Redesigning a two-helix minibinder against a YadA-like family protein, substitution by substitution

The target is a YadA-like family protein from Burkholderia ubonensis, and the site asks one small binder to satisfy two different surfaces. One is helical and largely nonpolar, built from residues such as Val21, Met25, Val28, Ala32 and Ile36, but interrupted by polar Asn24 and positively charged Arg31. The other is made of strands, where the small residues Gly98 to Ser102 lie near Leu81, Ile83 and Tyr103. A binder must therefore bury greasy side chains, answer a charge, and meet a surface with few side chains to grip.

Target sequence: MNVAPGMNPTDAVNMSQLSAVQSNMNQVARRAYSGIAGAAALTMIPEVDPGKTLSVGFGTAGYQGYQAVAIGFTARITNNLKIKGGVAINGAGGNTYGAGASYQW

The starting binder has 81 residues and two helices. Helix 1 and helix 2 both contribute nonpolar side chains to the target's helices, while acidic residues on helix 2 face the target's Arg31.

Starting binder sequence: SRKERRMMALVAAIERLERQMSETLAQMRDVLDRMDEALENGESIEKKQRLNEELERLVDRYDELAGRRVRLGIELIKVAN

This is the structural model for those sequences.
Amino acid sequence: MNVAPGMNPTDAVNMSQLSAVQSNMNQVARRAYSGIAGAAALTMIPEVDPGKTLSVGFGTAGYQGYQAVAIGFTARITNNLKIKGGVAINGAGGNTYGAGASYQW
Amino acid sequence: SRKERRMMALVAAIERLERQMSETLAQMRDVLDRMDEALENGESIEKKQRLNEELERLVDRYDELAGRRVRLGIELIKVAN
């Protein structure tokens, strides 16, 4: 085992276990930050205008240095009901999916 | 009508999921803040691991809720047609 000067085999094993834990924590944090950015990006897709049935668009957002771009649609099902769906792609390589609905009266 | 009542029930279910997802995101932001504080304060690896486990649970929950919302959205489109 090749280790830094002043290390012994037990120290190298402990450093490997610590490195694995830190790598997992970084991965989980990236998933969380990217998910938040993706959720925000999905909210930035413009709504369908009154008198229109379908809108396709995109949005972008960032959170804590993570960026996401979203593409999606908004559809007017009735005068009172809209639905939306989309996907966000972030810089960490993950995908965030979303759907929503609203009713107005 | 029966169709309209079903559509309204699906919308209500979607809105409930959206509230749960928003709450989960807020919890994720809070855990991330606590992890940053733990790093700044030089807290133990065991405490950081506990925060990480909570964060992973929240991310997994968010993904699950998002999947359910998509499926309900698809059902709503089907009922509206």

All structures here are computer models, and every binding effect is a prediction scored from those models, not a measurement. Each mutant is built on the best design so far and compared with it.

The first mutant carries p.Met35Tyr, late in binder helix 1, where Met35 only grazes the target's Met25. The substitution is predicted to be deleterious. The model gives no reliable placement for Tyr35, so its contacts cannot be read and the result stays unexplained. Met35 is kept.

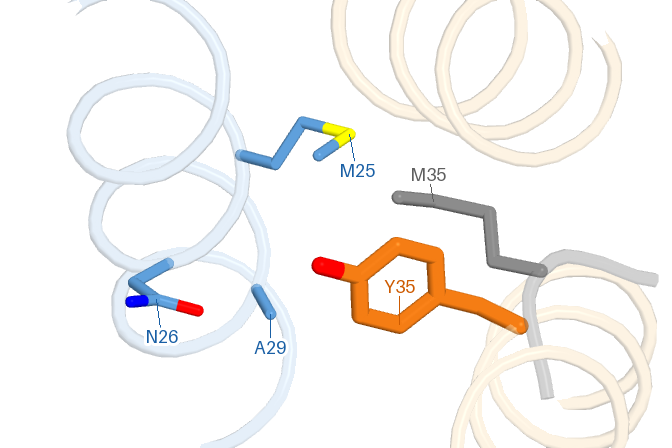
Close-up of p.Met35Tyr, with the old side chain in gray, the new one in orange and the target's Met25, Asn26 and Ala29 in blue. Here and below, any dashes link polar atoms that lie close in one sampled model; the discussion ignores those that don't recur across predictions.

Next comes p.Asp63Phe in helix 2. Asp63 forms a salt bridge with the target's Arg31. The mutant underperforms the starting design in silico, and the modelled complex is too uncertain to show what Phe63 touches. A likely reason is that an uncharged ring cannot replace the acid's attraction to arginine. Asp63 stays.

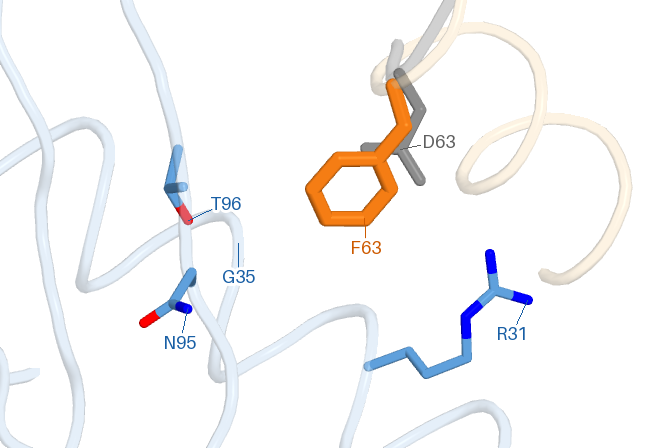
Close-up of p.Asp63Phe near the target's Arg31, Gly35, Asn95 and Thr96.

The third mutant tests p.Asn52Val, also in helix 2. Asn52 hydrogen-bonds to the target's Asn24 and packs against Met25 and Val28. The predicted effect is neutral, so the substitution is not carried forward. Val52 has no dependable modelled position. Perhaps its nonpolar side chain suits the neighbouring Met25 and Val28 well enough to offset the lost polar group.

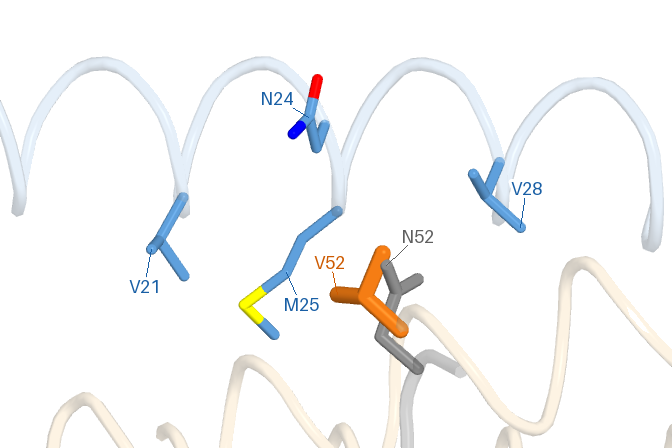
Close-up of p.Asn52Val near the target's Val21, Asn24, Met25 and Val28.

Attention moves to Leu32 in helix 1, which nestles against the target's Ala29, Ala32 and Tyr33. With p.Leu32Phe, the modelled interaction gets weaker, and the best design so far is still the starting one. No trustworthy set of contacts emerges for Phe32. The larger, rigid ring may simply fit this spot less well than leucine.

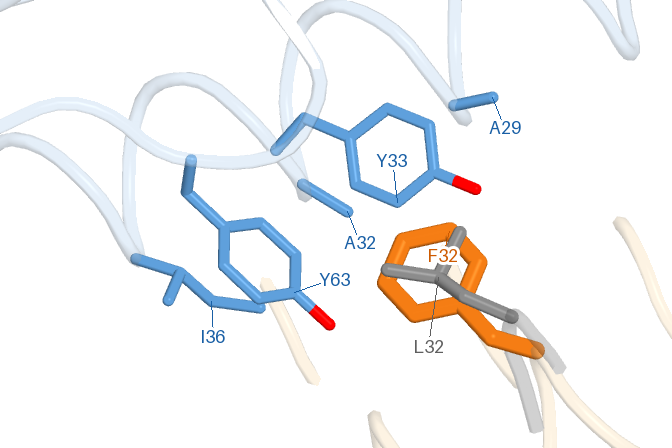
Close-up of p.Leu32Phe near the target's Ala29, Ala32, Tyr33, Ile36 and Tyr63.

The fifth mutant carries p.Arg69Ala in helix 2. Arg69 uses its side chain to hydrogen-bond to the backbone of the target's Ala99. The substitution is predicted to boost binding by a large margin, and Ala69 is carried forward. The new side chain makes only marginal contact with Ala99, while the binder's Val11 now packs against the target's Ser102. The contacts alone do not account for so large a gain; one possibility is that a small, uncharged residue sits more easily beside this strand of small residues than a long, charged one.

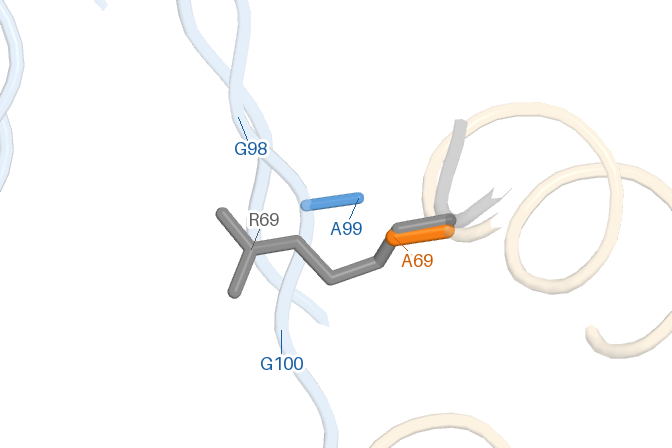
Close-up of p.Arg69Ala near the target's Gly98, Ala99 and Gly100.

On the Ala69 background, p.Glu15Gln changes a helix 1 residue that brushes the target's Ala101 and Ser102. The mutant outperforms the best design so far in silico, so Gln15 is kept along with Ala69. The Gln15 side chain hydrogen-bonds to the backbone of Ala101, and the binder's Val11 adds packing against Tyr103. Glutamine probably helps by staying polar without carrying a negative charge.

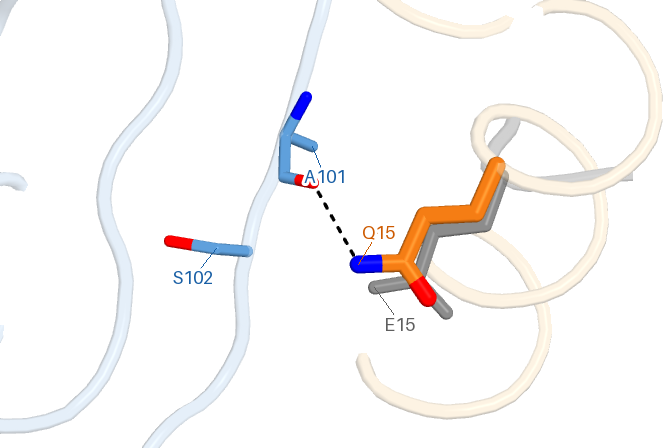
Close-up of p.Glu15Gln near the target's Ala101 and Ser102.

The next mutant has p.Leu76Val, towards the end of helix 2, where Leu76 packs against the target's Leu81 and Ile83. This substitution is predicted to be deleterious, and Leu76 remains. Val76 still reaches Ile83 but no longer Leu81. Elsewhere, the binder's Met7 picks up Leu81 and the Glu18 side chain hydrogen-bonds to the backbone of Ala101, while Val11 loses Tyr103. The shorter side chain plausibly fills less of this nonpolar patch.

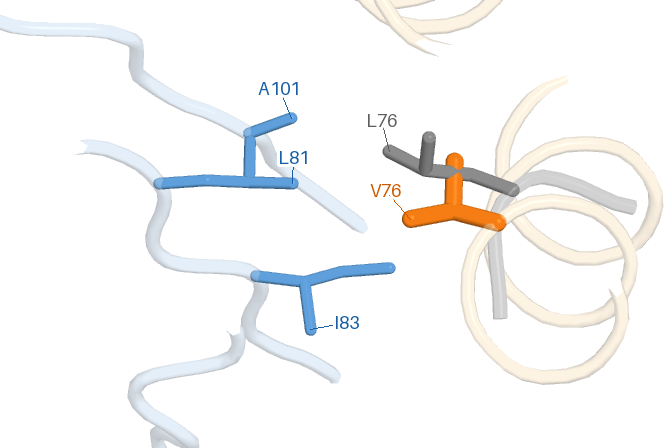
Close-up of p.Leu76Val near the target's Leu81, Ile83 and Ala101.

A double mutant, p.Leu32Lys/p.Gly73Leu, alters both helices. Leu32 packs against the target's Ala32 and Tyr33, whereas Gly73, in helix 2, has no steady contact. Together the two substitutions are predicted to diminish binding, and neither is adopted. Lys32 packs against Tyr33 and Gln64 and hydrogen-bonds to Gln64; Leu73 packs against Ile83 and Ala99. Binder residues Met35, Leu55 and Tyr62 also gain contacts, with Met25, Tyr33 and Thr96 respectively. The extra contacts do not explain the decline, and the pair cannot show which substitution is responsible.

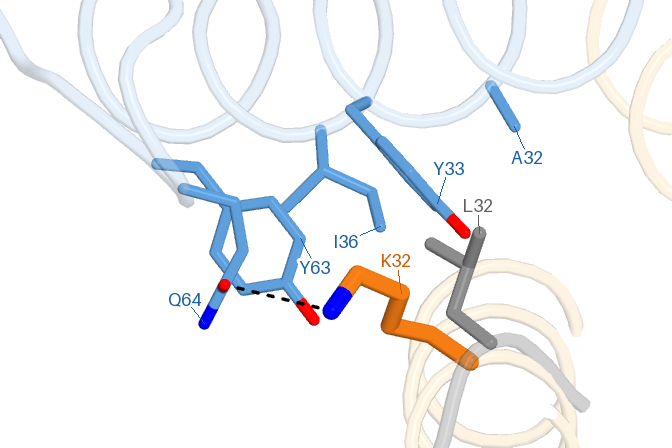
Close-up of p.Leu32Lys from the double mutant, near the target's Ala32, Tyr33, Ile36, Tyr63 and Gln64.

Helix 2 also supplies Leu55, which sits against the target's Val28 and Ala32. The mutant p.Leu55Phe is predicted to be strongly deleterious, so leucine is retained. The model cannot place Phe55 with confidence. Its greater bulk is a reasonable suspect, since the substitution stays nonpolar and changes mainly size and shape.

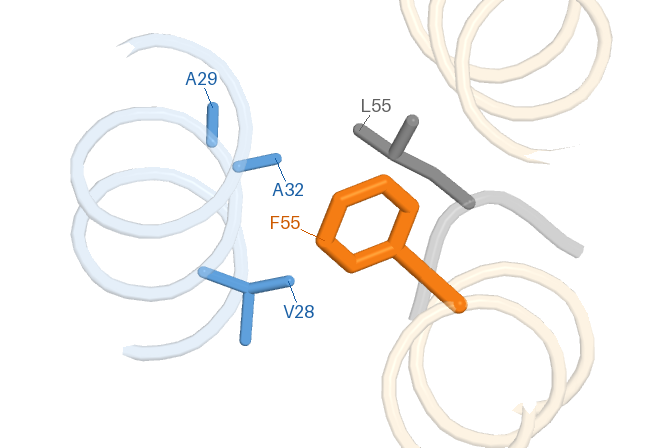
Close-up of p.Leu55Phe near the target's Val28, Ala29 and Ala32.

Now p.Met35Tyr returns, this time alongside Gln15 and Ala69. Met35 again makes only slight contact with the target's Met25. The predicted effect here is neutral, and methionine stays. Tyr35 packs against Met25, the binder's Asp36 hydrogen-bonds to Tyr33, and the Asn52 side chain exchanges its hydrogen bond with Asn24 for one to the backbone of Met25. Tyrosine's broad ring can plausibly cover Met25, but that contact brings no predicted advantage.

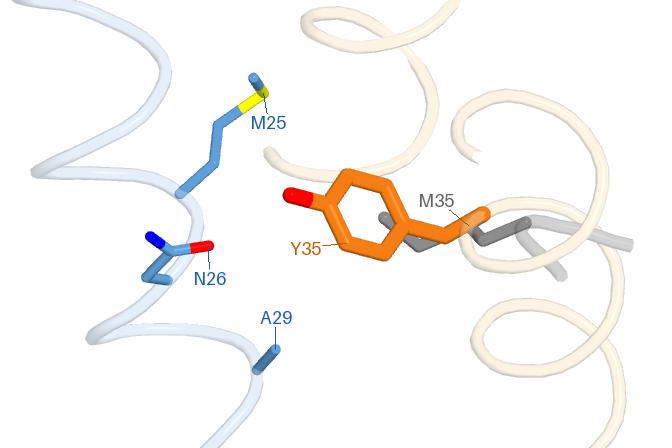
Close-up of p.Met35Tyr on the updated background, near the target's Met25, Asn26 and Ala29.

Another double mutant, p.Val59Thr/p.Gly73Leu, changes two helix 2 positions. Val59 packs against the target's Arg31 and Ala32, while Gly73 makes no steady contact. The pair is predicted to be beneficial, and both substitutions join Gln15 and Ala69 in the best design so far. Thr59 keeps only the Arg31 contact, and Leu73 packs against Ile83 and Ala99. Met35 now packs against Met25, and Leu39 against Gln22 and Met25. In exchange, Asn52 loses its bond to Asn24, and Glu56 loses both its packing on Val28 and its salt bridge with Arg31. Added nonpolar contact from Leu73 may contribute, but the credit cannot be divided between the two substitutions.

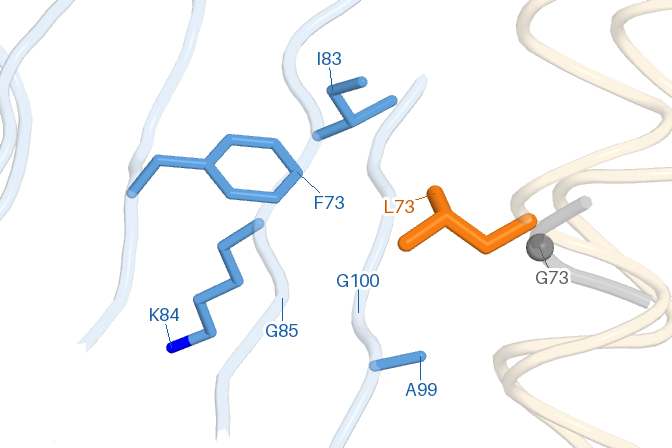
Close-up of p.Gly73Leu from the double mutant, near the target's Phe73, Ile83, Lys84, Gly85, Ala99 and Gly100.

On this new background, p.Leu55Phe is tested again. Leu55 still packs against the target's Val28 and Ala32. The mutant is once more predicted to be far weaker than the best design so far, which keeps its leucine. Phe55 has no reliable modelled contacts. The repeated result is consistent with a site that accommodates leucine better than a bulky aromatic ring.

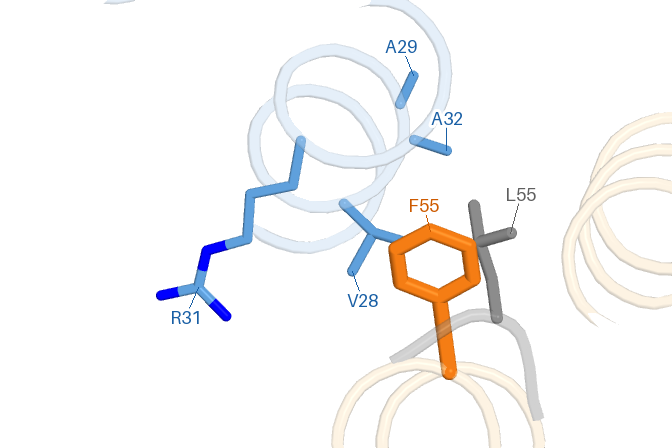
Close-up of p.Leu55Phe on the newer background, near the target's Val28, Ala29, Arg31 and Ala32.

The next mutant isolates p.Leu32Lys, with Leu73 already present in its parent. Leu32 packs against the target's Ala29, Ala32 and Tyr33. Lysine is predicted to be deleterious here, and Leu32 is kept. Lys32 packs against Tyr33 and Gln64. The binder's Asn52, Leu55 and Glu56 gain contacts with Asn24, Tyr33 and Val28, but Leu39 loses Gln22 and Met25, and Ile45 loses Gln17. A positive charge is probably a poor replacement for a greasy side chain beside these alanines.

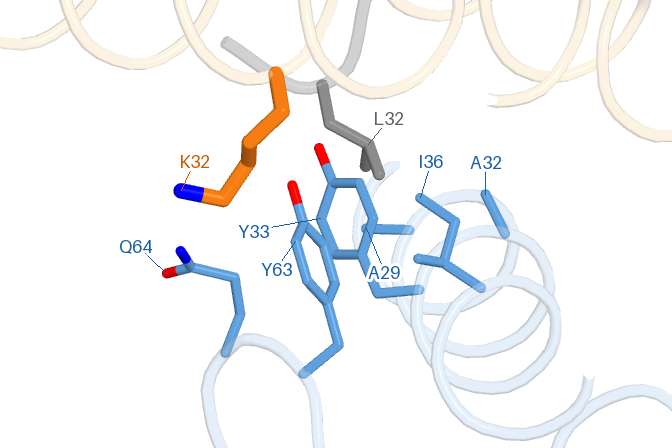
Close-up of p.Leu32Lys alone, near the target's Ala29, Ala32, Tyr33, Ile36, Tyr63 and Gln64.

In helix 2, p.Gln49Glu alters a residue that lightly touches the target's Val21. The substitution is predicted to be neutral, so glutamine remains. Glu49 packs against Val21 in the model. The two side chains are similar in size, which may be why the exchange matters little, even though one is charged.

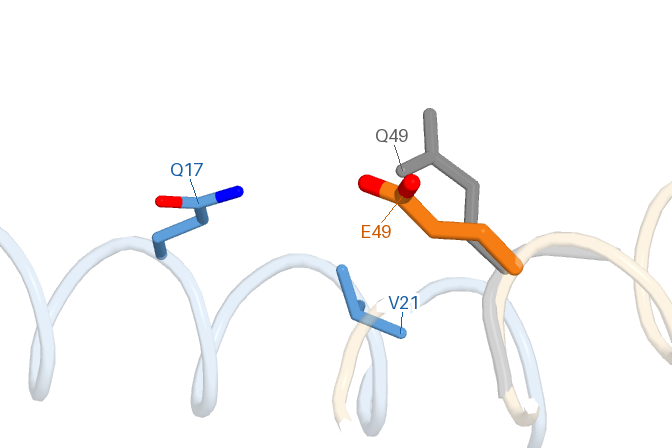
Close-up of p.Gln49Glu near the target's Gln17 and Val21.

Position 52 is revisited with p.Asn52Glu. In the current best design, the Asn52 side chain hydrogen-bonds to the backbone of the target's Val21 and packs against Met25 and Val28. The mutant underperforms in silico, and asparagine stays. Glu52 keeps both packing contacts but not the hydrogen bond. Glu56 gains Val28, while Leu39 loses Gln22, Ile45 loses Gln17 and Lys48 loses its hydrogen bond to Gln22. Since valine was neutral here on an earlier background, the added negative charge is a likelier culprit than the missing hydrogen bond alone.

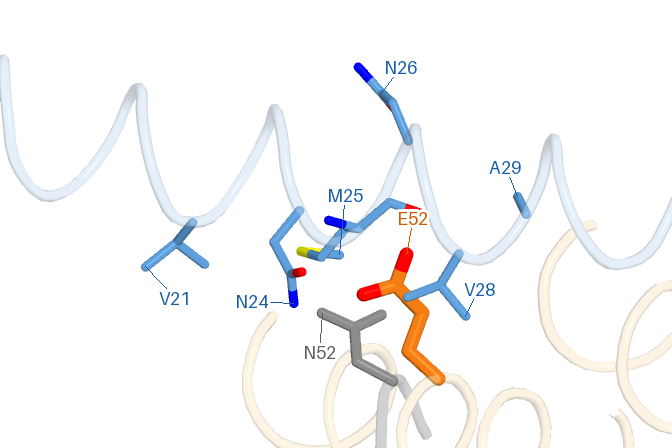
Close-up of p.Asn52Glu near the target's Val21, Asn24, Met25, Asn26, Val28 and Ala29.

Helix 1 is the setting for p.Leu25Phe. Leu25 packs against the target's Ile36 and Ala39. The modelled interaction gets much weaker, and the best design so far is unchanged. Phe25 cannot be placed reliably. As the side chain remains nonpolar, its larger size and flat shape are the most plausible difficulty.

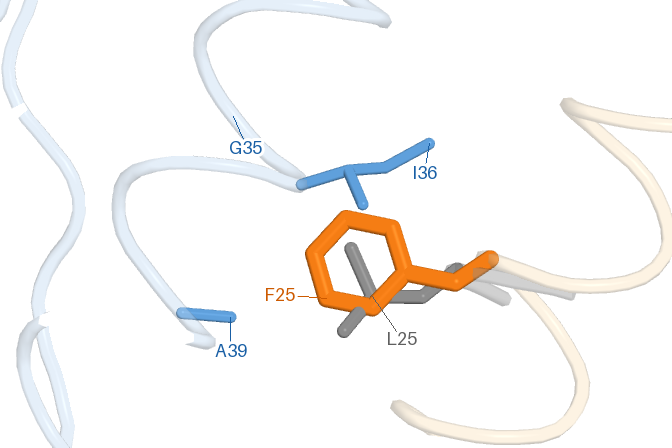
Close-up of p.Leu25Phe near the target's Gly35, Ile36 and Ala39.

The mutant p.Leu73Ile probes the leucine introduced earlier in helix 2, which packs against the target's Ile83 and Ala99. Isoleucine is predicted to be deleterious, so Leu73 stays. Ile73 packs against the same two residues, and the listed contacts therefore do not explain the loss. The side chains differ in branching, so a subtler difference in fit is possible.

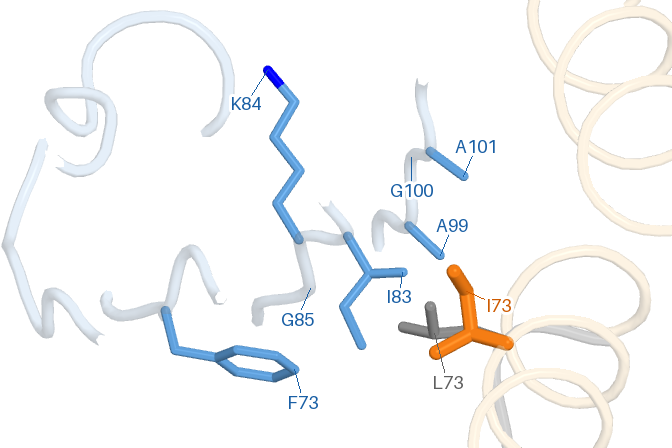
Close-up of p.Leu73Ile near the target's Phe73, Ile83, Lys84, Gly85, Ala99, Gly100 and Ala101.

Next, p.Asp36Ser replaces a helix 1 residue at the edge of the target's Tyr33. Its predicted effect is neutral, and aspartate is retained. Ser36 grazes Tyr33 just as lightly. With so little contact before or after, neither the charge nor the size of this side chain appears to matter much.

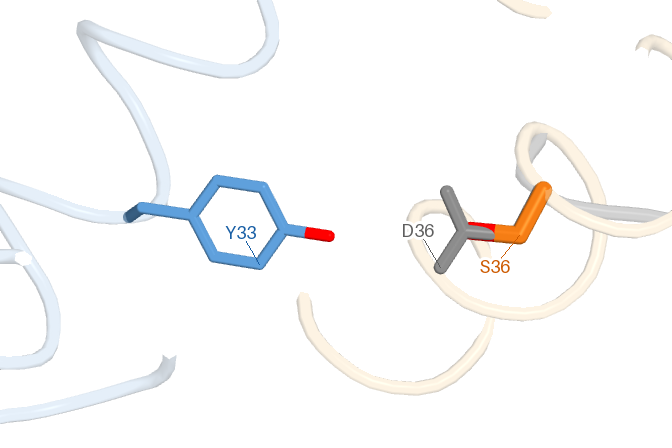
Close-up of p.Asp36Ser near the target's Tyr33.

The double mutant p.Leu55Phe/p.Val79Ala combines two helix 2 substitutions. Leu55 packs against the target's Val28 and Ala32; Val79 has no steady target contact. The pair is predicted to be strongly deleterious, and neither substitution is kept. Neither new side chain has a dependable position in the model. Phe55 alone has already been linked to a loss of this size, so it may be sufficient here, leaving the effect of Ala79 unknown.

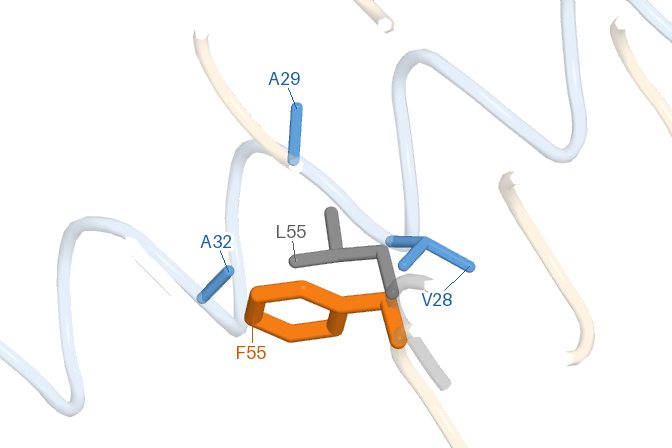
Close-up of p.Leu55Phe from the double mutant, near the target's Val28, Ala29 and Ala32.

With every mutant compared, the overall best design carries p.Glu15Gln/p.Val59Thr/p.Arg69Ala/p.Gly73Leu. It is predicted to be far better than the starting binder, and its modelled interface is confident.

Final binder sequence: SRKERRMMALVAAIQRLERQMSETLAQMRDVLDRMDEALENGESIEKKQRLNEELERLTDRYDELAGRAVRLLIELIKVAN

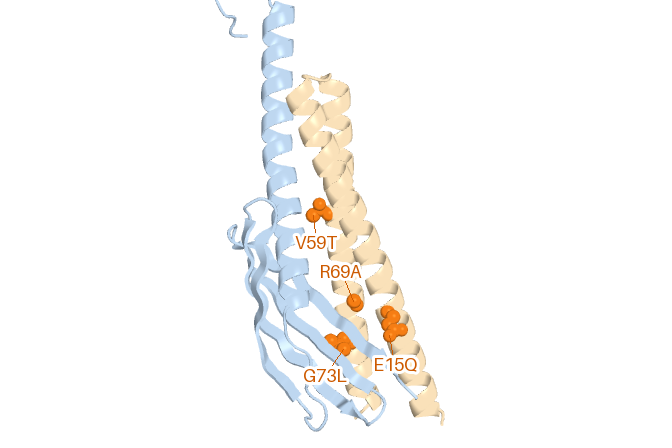
The whole final complex, with the target in pale blue, the binder in pale orange and the side chains that differ from the start as orange spheres.

What this target wants, according to these predictions, is a binder that treats its two surfaces differently. Against the helices, the predictions favor leucine at binder positions 25, 32 and 55, facing a nonpolar surface that includes the target's Val28, Ala32 and Ile36. Phenylalanine is unfavorable at all three, and lysine is unfavorable at 32. Nonpolar character is therefore not enough; size and shape seem to count too.

Around the target's Arg31, an acid at position 63 is favored over phenylalanine. Asp60 makes a similar modelled salt bridge but was never varied. Position 52 accepts asparagine or, on the starting background, valine, but glutamate is disfavored. Positions 36 and 49 tolerate the single changes tried, and tyrosine at 35 ranges from deleterious to neutral depending on the background, so these are weaker places to seek gains.

Against the strands, the predictions favor small alanine over arginine at 69, and neutral, polar glutamine over glutamate at 15, where it can bond to the backbone of Ala101. Leucine is preferred to valine at 76 and to isoleucine at 73, close to the target's Ile83. Leucine at 73 entered together with threonine at 59, so how much either improves on the original residue remains open. The broad advice is to keep well-fitting leucines on the nonpolar patches, keep an acid near Arg31, and avoid bulky rings at the leucine positions or a long charged side chain beside Ala99.